Fitting a nanobody to the β-strands of BtrW

A surface that mixes nonpolar and charged side chains poses a double problem for a binder. Covering the nonpolar groups is favorable, but it also strips water from neighboring charges and backbone amides, which then need new partners. The site considered here, on the serine/threonine-protein kinase BtrW from Polaromonas vacuolata, is such a surface, built mainly from β-strands with a helix alongside.

The target sequence is: MAAKQKSLFAYQLLSQLVNIDALRSAFSHWCESVAIPGNVIADLVLVLDELVTNIVEHAYQGNANGCIELIARVEHCCVILTLRDYAFAFNPCEVAAANIEESVETRSIGGLGLYFVREKTNSMSYQRVSVGEHQANQLEIRKCWAADAPLTA

The starting nanobody sequence is: EVQLLESGGGLVQAGDSLRLSCAASGRTVGIVLVGWFRQAPGKEREFVAAINLIEDTTYYADSVKGRFTISRDNAKNTVYLQMNSLKPEDTAIYYCAAAKVFVEDNPGLPSGYDYWGQGTQVTVSS

Folding the sequences together gives this model.
């Protein structure tokens, strides 16, 4: 077994905001167990909070029984998060563009979180994928750090 | 609470095939890993196969690679173990196990599973 393939985290939750606390706790614990730097953990927790909230509010829109799946992997000095839901097609990367028809003061309410996600991550991409007989929204993000970077609390 | 029920065991001849089922019931939301373990009389429980339900990634013990296949049916909350080319050394009680958090790269550790079935007997005669 190669050391680079040891660090996998898998979690599933229903589309209810109350379930985010348990996900956050399990994810943070895993991050610490695989020695992800504290500043990276803090950024990833904020990213995860924002992305899951977007899925619950914009993809599932009140359906409290929708499935949300998270896979996280460590590759060298990067964490790759894959977030999947089974709602109708919804690309969160395009929400900010859809809000441009509103006034400047109001148009970014739904899009502010995605600016923070892009600011805190190295990449973010969306795909509509087939999973068995179902169609799913899949969002993948990558966050990397330097191997000798100082730890920040 | 999660309940796991194995079925499909029995007595077969060497070279035969058998398909085990593990049906999950109760509070099954959040199960992300299902595995099969087996225990022969007088031996320790050993890993057979596992499946990560989010990625459909499968894992096999070396002793069963190429002969056994793990798969799932999402519609029925059921995981299957197809056992082909059975040998007398495959004789054991087979246990289904499940976990709601998969944080190990080695699904062969019993400590990584939260729920266990009662087992089903597989006997392979020569």
């Amino acid at each position: 077994m190669a050391a680079k393939q040891k660090s996998l985290f898998a979690y599933q939750l229903l589309s209810q905001l109350v379930n985010i606390d348990a996900l956050r706790s399990a994810f943070s614990h895993w991050c610490e167990s695989v020695a992800i730097p504290g500043n990276v953990i803090a950024d990833l927790v904020l990213v995860l909070d924002e992305l899951v909230t977007n899925i619950v509010e914009h993809a599932y829109q009140g359906n409290a029984n929708g499935c949300i799946e998270l896979i996280a992997r460590v590759e060298h000095c990067c964490v790759i998060l894959t977030l999947r839901d089974y709602a109708f097609a919804f690309n969160p990367c395009e929400v900010a563009a859809a809000n441009i028809e509103e006034s400047v003061e109001t148009r970014s309410i739904g899009g502010l979180g995605l600016y923070f996600v892009r600011e805190k991550t190295n990449s973010m991409s969306y795909q509509r994928v087939s999973v068995g007989e179902h169609q799913a929204n899949q969002l993948e993000i990558r966050k990397c750090w330097a191997a000798d970077a100082p730890l920040t609390a | 609470e999660v309940q796991l029920l194995e079925s499909g065991g029995g007595l077969v001849q060497a070279g035969d095939s058998l398909r085990l089922s593990c049906a999950a019931s109760g509070r099954t939301v959040g199960i992300v890993l299902v595995g099969w373990f087996r225990q022969a009389p007088g031996k320790e429980r050993e890993f057979v196969a596992a499946i990560n339900l989010i990625e459909d990634t499968t894992y096999y013990a070396d002793s069963v690679k190429g002969r056994f296949t793990i798969s799932r049916d999402n519609a029925k909350n059921t995981v299957y173990l197809q056992m082909n080319s059975l040998k007398p050394e495959d004789t054991a009680i087979y246990y289904c196990a499940a976990a709601k958090v998969f944080v190990e790269d080695n699904p062969g550790l019993p400590s990584g599973y939260d729920y266990w079935g009662q087992g089903t007997q597989v006997t392979v005669s020569s």

All structures here are computed, and every effect on binding is a call made from a prediction model's assessment of the interface, not a measurement. Residues are numbered sequentially along each chain, not by an antibody scheme.

At the start, all three binding loops reach the target. In CDR1, V29 rests on target L14, G30 makes a backbone hydrogen bond to target Q12, and V32 covers target A10 and Y11. In CDR2, I54 and E55 meet the target around I71. In CDR3, V101 lies against target Y11, F102 covers target L8 and A10 and pairs backbones with the latter, V103 meets target F9 and W30, and D105 lies against target Q5 and K6. Each trial mutates the best design so far, and only improvements are carried forward.

Trial 1 makes E55G, which is predicted to be harmful. The binder's glutamate lies against target I71 and forms a salt bridge with target R73. Glycine can supply neither contact and also loosens the backbone. Either could matter, but the variant has no reliably modelled position in which to check.

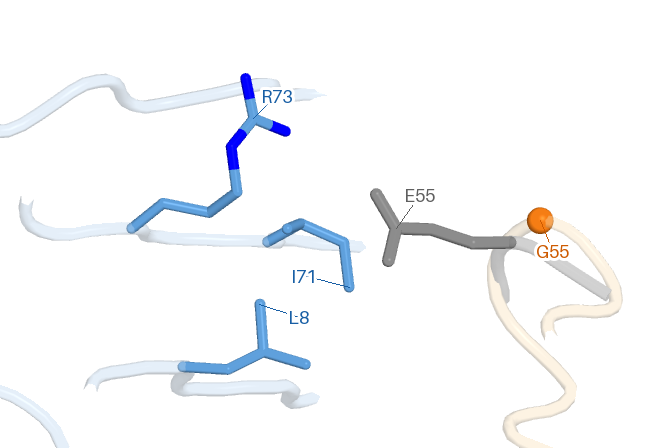
E55G, laid onto the earlier design's pose near target L8, I71 and R73, with the old side chain in gray, the new residue in orange and the target's residues in blue. In every panel, a dashed line is a polar contact in that particular model; the text counts only contacts that most of the models share.

Trial 2 makes G30E+I54L, and the modelled interface improves. Binder E30 only grazes target Q12, and the backbone hydrogen bond to that residue passes to binder V29. Binder L54 keeps the contacts with target E69 and I71 but loses a backbone hydrogen bond to target R84. These exchanges do not obviously explain the gain. Both mutations are carried forward.

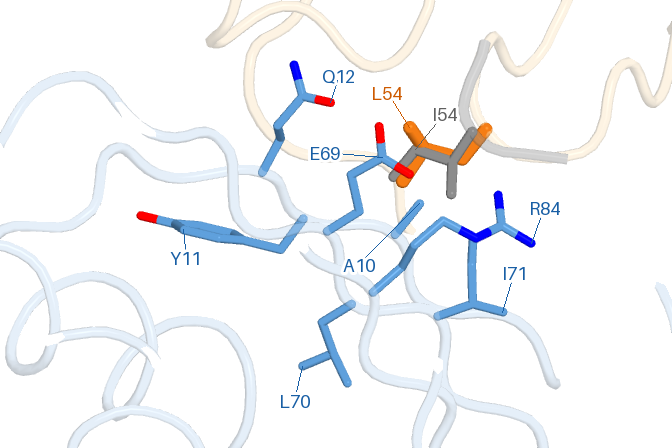
I54L among target A10, Y11, E69, I71 and R84.

In trial 3, V29F+E55L, computed binding goes down. Binder F29 keeps the hydrogen bond to target Q12 and extends from target L14 onto L13. Binder L55 stays on target I71 and trades the salt bridge with target R73 for contact with target L8. Added nonpolar contact is evidently no guarantee of improvement, and neither mutation can be blamed alone.

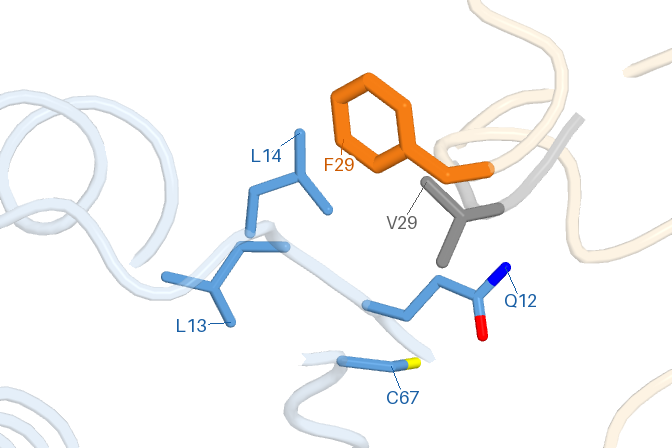
V29F beside target Q12, L13, L14 and C67.

Trial 4 introduces V101W, and the modelled interaction gets weaker. Binder V101 nestles against the aromatic rings of target F9 and Y11, whereas the tryptophan variant cannot be placed with confidence. The indole ring is probably too large for a space that suits valine.

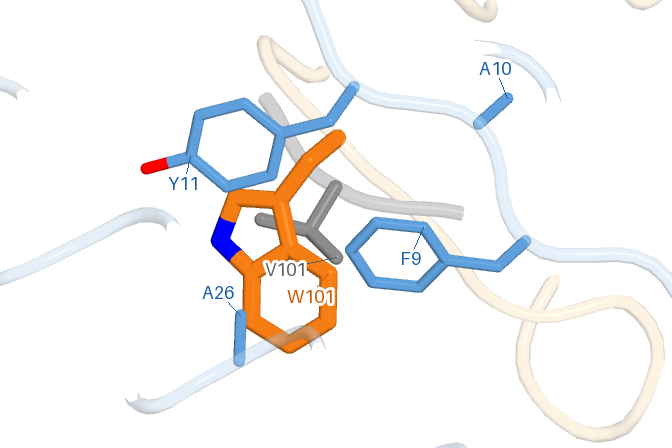
V101W beside target F9, A10, Y11 and A26.

With E30S+K100M, trial 5, the modelled interface deteriorates. Both original residues are peripheral: binder E30 brushes target Q12, and binder K100 skims target A10 and Y11. The variant loses two charges and its placement is uncertain, but such light contacts offer little explanation.

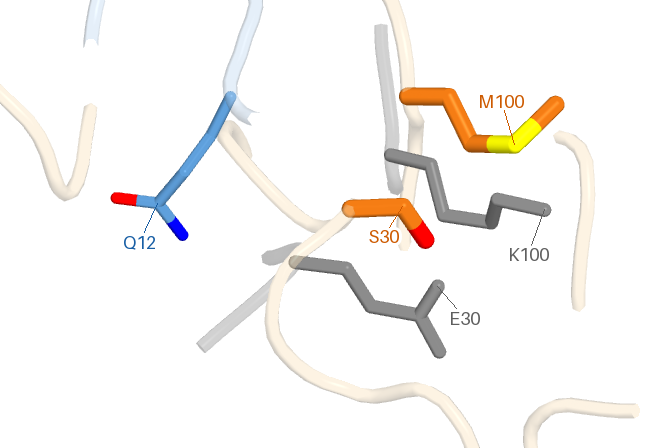
K100M and E30S, shown with target Q12.

Trial 6, N52S+L54I, is predicted to be very harmful. Beforehand, binder N52 is in marginal contact with target L8 and A10, and binder L54 sits on target E69 and I71; afterward, no dependable arrangement emerges. Shortening one side chain and moving the branch point of another may disturb CDR2, although the two effects are not separated here.

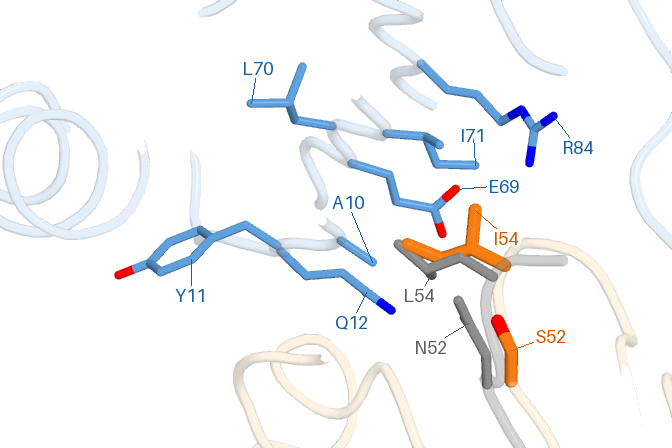
L54I and N52S near target A10, Y11, E69 and I71.

Trial 7 combines V29F+V101L, and computed binding falls. The binder's valines contact target L14 from position 29 and target F9 and Y11 from position 101. Both replacements are still nonpolar but larger, so the difficulty may be one of shape. The modelled complex is too uncertain to show where it lies.

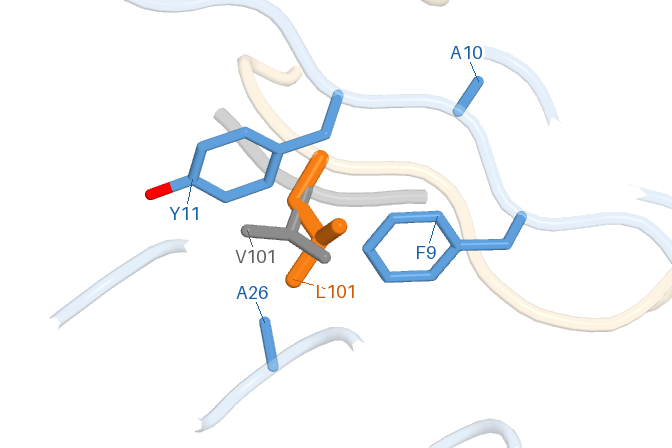
V101L with target F9, A10, Y11 and A26.

In trial 8, L54D+D105L, the modelled interaction gets much weaker. Binder L54 had covered target E69 and I71, binder D105 had only just reached target K6, and the variant finds no well-defined position. An aspartate at 54 would put a negative charge beside target E69, while a leucine at 105 would remove one near target K6. Both are plausible electrostatic costs.

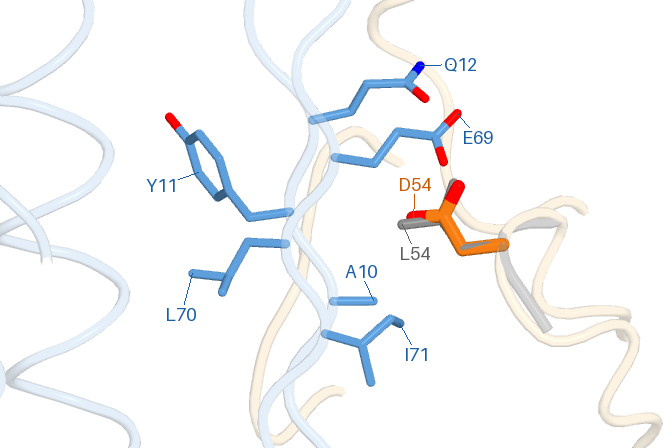
L54D, laid onto the earlier design's pose near target A10, Y11, E69 and I71.

Trial 9 makes L54I+E104G, which is predicted to be harmful. Besides altering the side chain that meets target E69 and I71, it replaces binder E104, which lies against target L8 and shares a backbone-to-backbone hydrogen bond with it. Glycine could still form that bond, but its flexibility may make the pairing more costly. This remains conjecture, since the variant's contacts are unresolved.

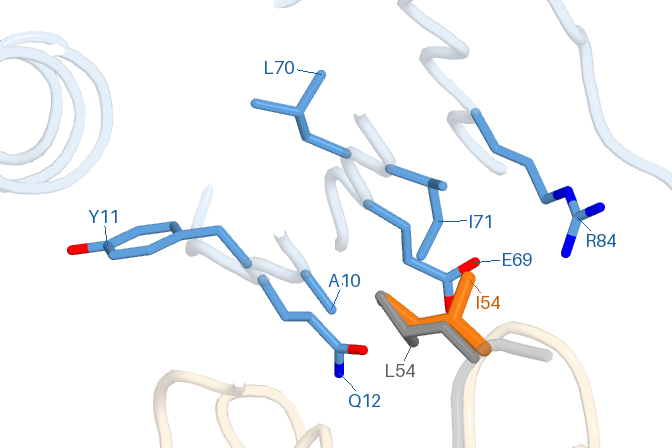
L54I near target A10, Y11, E69, I71 and R84.

Trial 10 makes E55L+D105E, and computed binding goes up. Binder L55 gives up the salt bridge to target R73 and lies across target L8 and I71, a nonpolar pair that suits leucine. Binder E105 lightly touches target Q5 and K6, and binder F102 gains contact with target A10. The same exchange at position 55 accompanies a predicted loss in trial 3, so the partner mutation seems to matter. Both mutations join the best design so far.

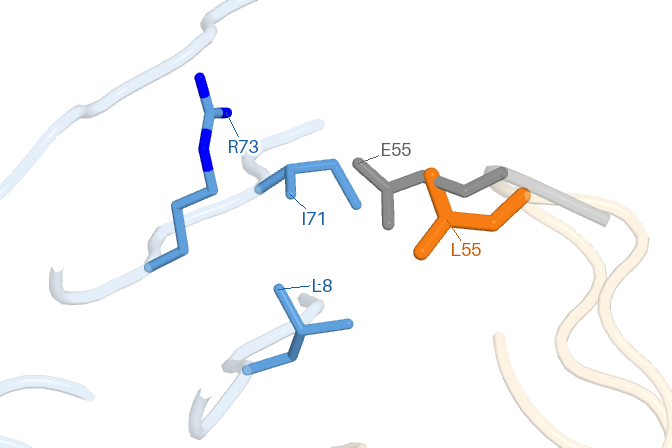
E55L beside target L8, I71 and R73.

In trial 11, E30G+G108P, the modelled interaction gets stronger. The restored binder G30 takes back the backbone hydrogen bond to target Q12 from binder V29. Binder position 108 has no lasting contact with the target as either residue, so any contribution from proline is presumably indirect, perhaps through stiffening CDR3. The pair is kept, with the credit undivided.

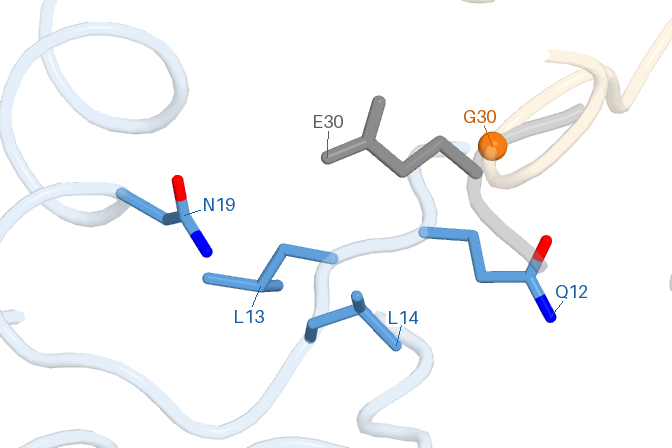
E30G near target Q12, L13, L14 and N19.

With L55M+V101L in trial 12, the modelled interface deteriorates sharply. Binder M55 retains the contacts with target L8 and I71. The visible change is at binder position 101, where valine reaches target F9, Y11 and A26 but leucine meets only F9. This suggests that the compact valine fits better, consistent with trials 4 and 7, although a cost from the flexible methionine cannot be excluded.

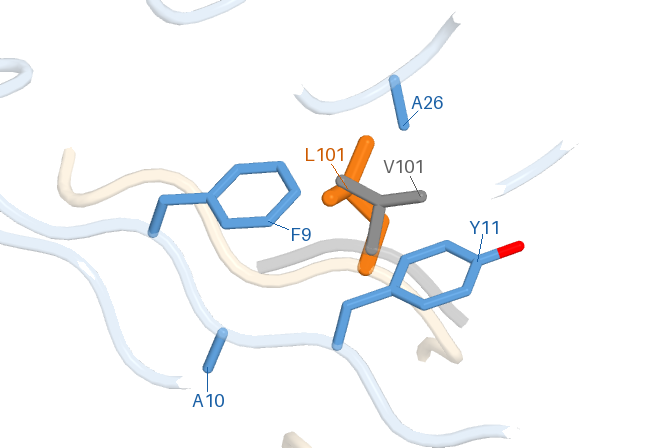
V101L among target F9, A10, Y11 and A26.

Trial 13 introduces G30L+L54I, and computed binding goes down. Binder L30 merely skirts target Q12, L13 and L14, and the hydrogen bond to Q12 shifts again to binder V29. Binder I54 holds target I71 but not E69. Farther away, binder E104 loses a hydrogen bond to target S7, and binder E105 loses contact with target K6. Such scattered losses suggest a small shift in how the nanobody sits.

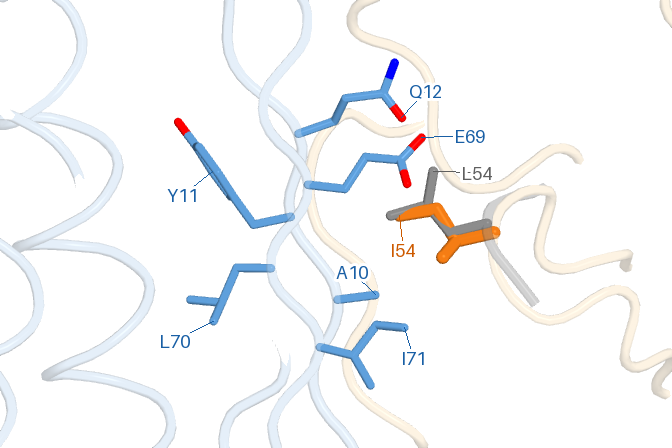
L54I beside target A10, Y11, E69 and I71.

Trial 14, N52Y+V103K, is predicted to do considerable harm. Binder N52 is at the fringe of target A10, while binder V103 lies against target K6 and W30. No trustworthy placement is found for the variant. Lysine would bring a positive charge close to target K6 in place of a nonpolar contact, and tyrosine might crowd the surface near target A10.

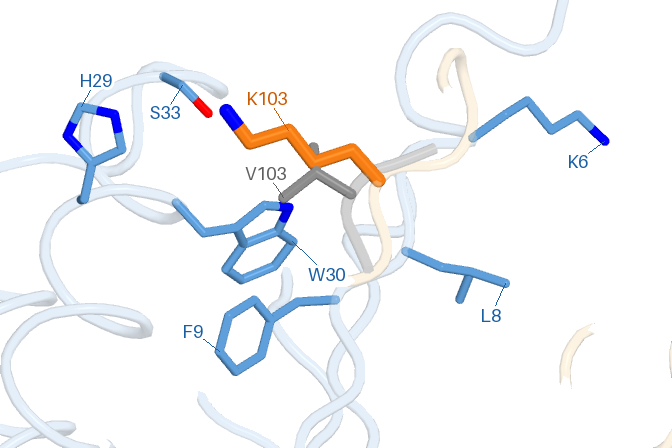
V103K near target K6, F9, W30 and S33.

In trial 15, L55Y+E105L, computed binding drops steeply. The mutations replace the binder's leucine on target L8 and I71 and its glutamate against target K6, and they leave the complex poorly defined. Tyrosine may be too bulky for the first site, and leucine offers no complementary charge at the second, but the responsibility cannot be apportioned.

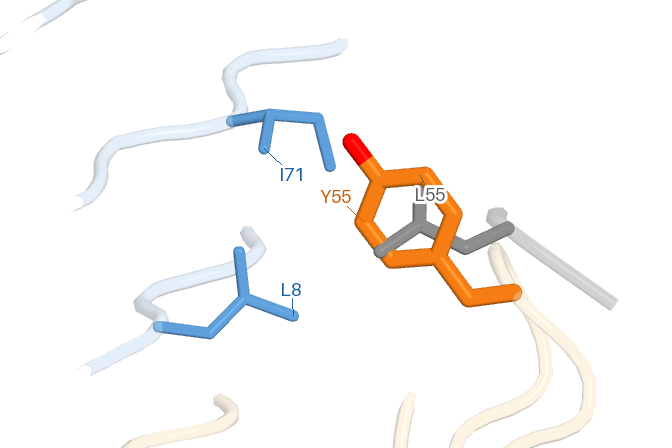
L55Y beside target L8 and I71.

Trial 16 makes L54I alone, and the modelled interface improves. Binder I54 keeps target E69 and I71 and adds target A10 and Y11, spanning two strands. This apparently outweighs the lost contacts of binder V32 with target Y11 and binder L55 with target L8, and the lost hydrogen bond from binder E104 to target S7. The mutation is carried forward. It also appears in the predicted losses of trials 6, 9 and 13, where its partners or its surroundings may be responsible. Trial 13 differs from this variant only by G30L, which points to that leucine as the liability there.

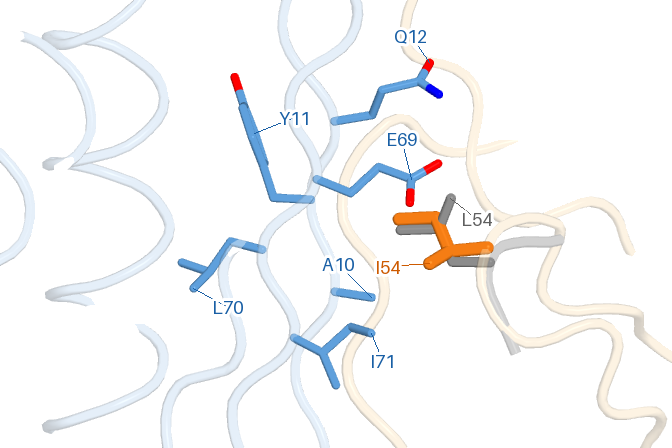
L54I with target A10, Y11, Q12, E69, L70 and I71.

Trial 17 combines V29F+P107L, which is predicted to be helpful. Where binder V29 meets only target L14, the phenylalanine ring spreads over target Q12, L13, L14 and C67. Binder position 107 makes no persistent contact before or after. Nearby, however, binder E104 gains a hydrogen bond to the backbone of target L8 and binder E105 gains one to target S7, while in CDR1 V32 loses contact with target Q12. The broader aromatic contact is a tempting explanation, but V29F also features in the predicted losses of trials 3 and 7, so its context or a rearranged CDR3 may matter as much. Both mutations are kept.

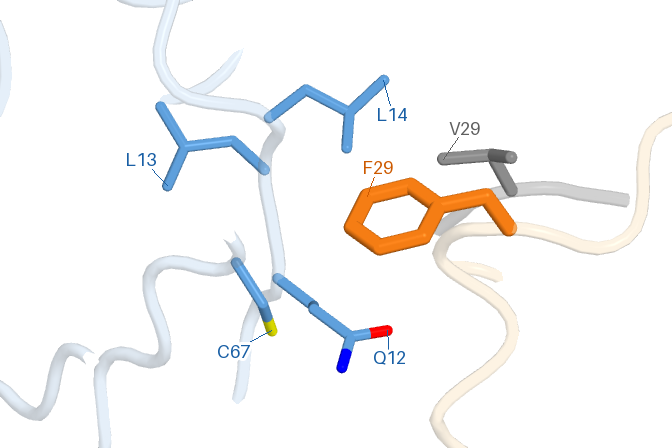
V29F among target Q12, L13, L14 and C67.

Trial 18 makes E105V, which is predicted to be harmless, with computed binding about unchanged. Binder E105 gives up a salt bridge with target K4 and a hydrogen bond to target S7, and the valine only brushes target K6. Binder E104 may compensate, since it gains contact with target K6 and a hydrogen bond to the backbone of target S7. With no clear gain, the design retains E105.

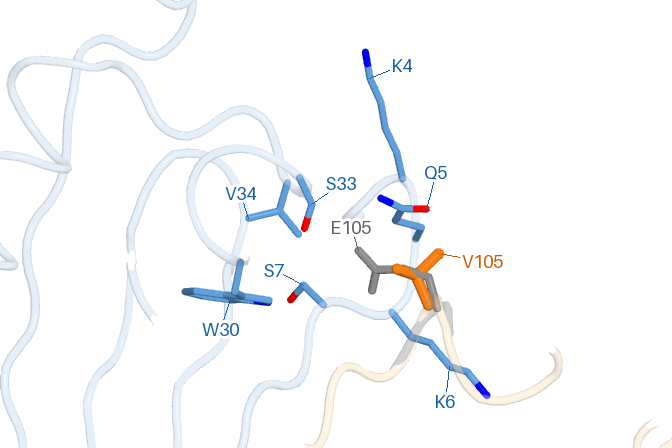
E105V near target K4, Q5, K6 and S7.

The best design overall is that of trial 17. It differs from the start by V29F+E55L+D105E+P107L+G108P, positions 30 and 54 having returned to their original residues. Its modelled interface is far better than the starting one and is predicted with confidence.

Its sequence is: EVQLLESGGGLVQAGDSLRLSCAASGRTFGIVLVGWFRQAPGKEREFVAAINLILDTTYYADSVKGRFTISRDNAKNTVYLQMNSLKPEDTAIYYCAAAKVFVEENLPLPSGYDYWGQGTQVTVSS

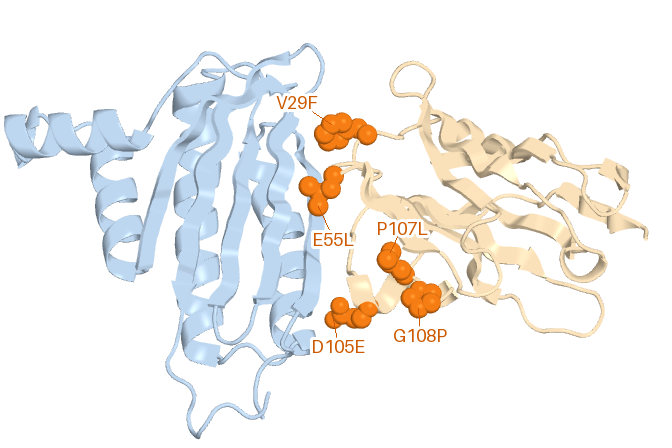
The whole final complex, with the target in pale blue, the binder in pale orange and the side chains that differ from the start as orange spheres.

The predictions favor a binder that combines backbone hydrogen bonds along the target strand from L8 to Q12 with closely fitted nonpolar side chains. Binder G30, F102 and E104 supply those bonds, to target Q12, A10 and L8 respectively. In CDR2, the favored residues are an isoleucine at 54, bridging target A10 and Y11 to E69 and I71, and a leucine at 55 over target L8 and I71. In CDR3, they are compact valines at 101, against target F9, Y11 and A26, and at 103, against target W30. A phenylalanine at binder position 29 suits the patch around target L14 in the final context. Binder E105 reaches target K4, although its charge appears dispensable, and binder L107 and P108 accompany gains without steady contact of their own.

The predictions argue most directly against a bulky residue at binder position 101, a leucine at 30 and a glycine at 55. With less certainty, because the mutations come in pairs, they also disfavor aspartate at 54, lysine at 103, tyrosine at 55, glycine at 104, leucine at 105 and replacement of binder N52. In the models, this site rewards nonpolar side chains of a fitting size and branching more reliably than it rewards added bulk.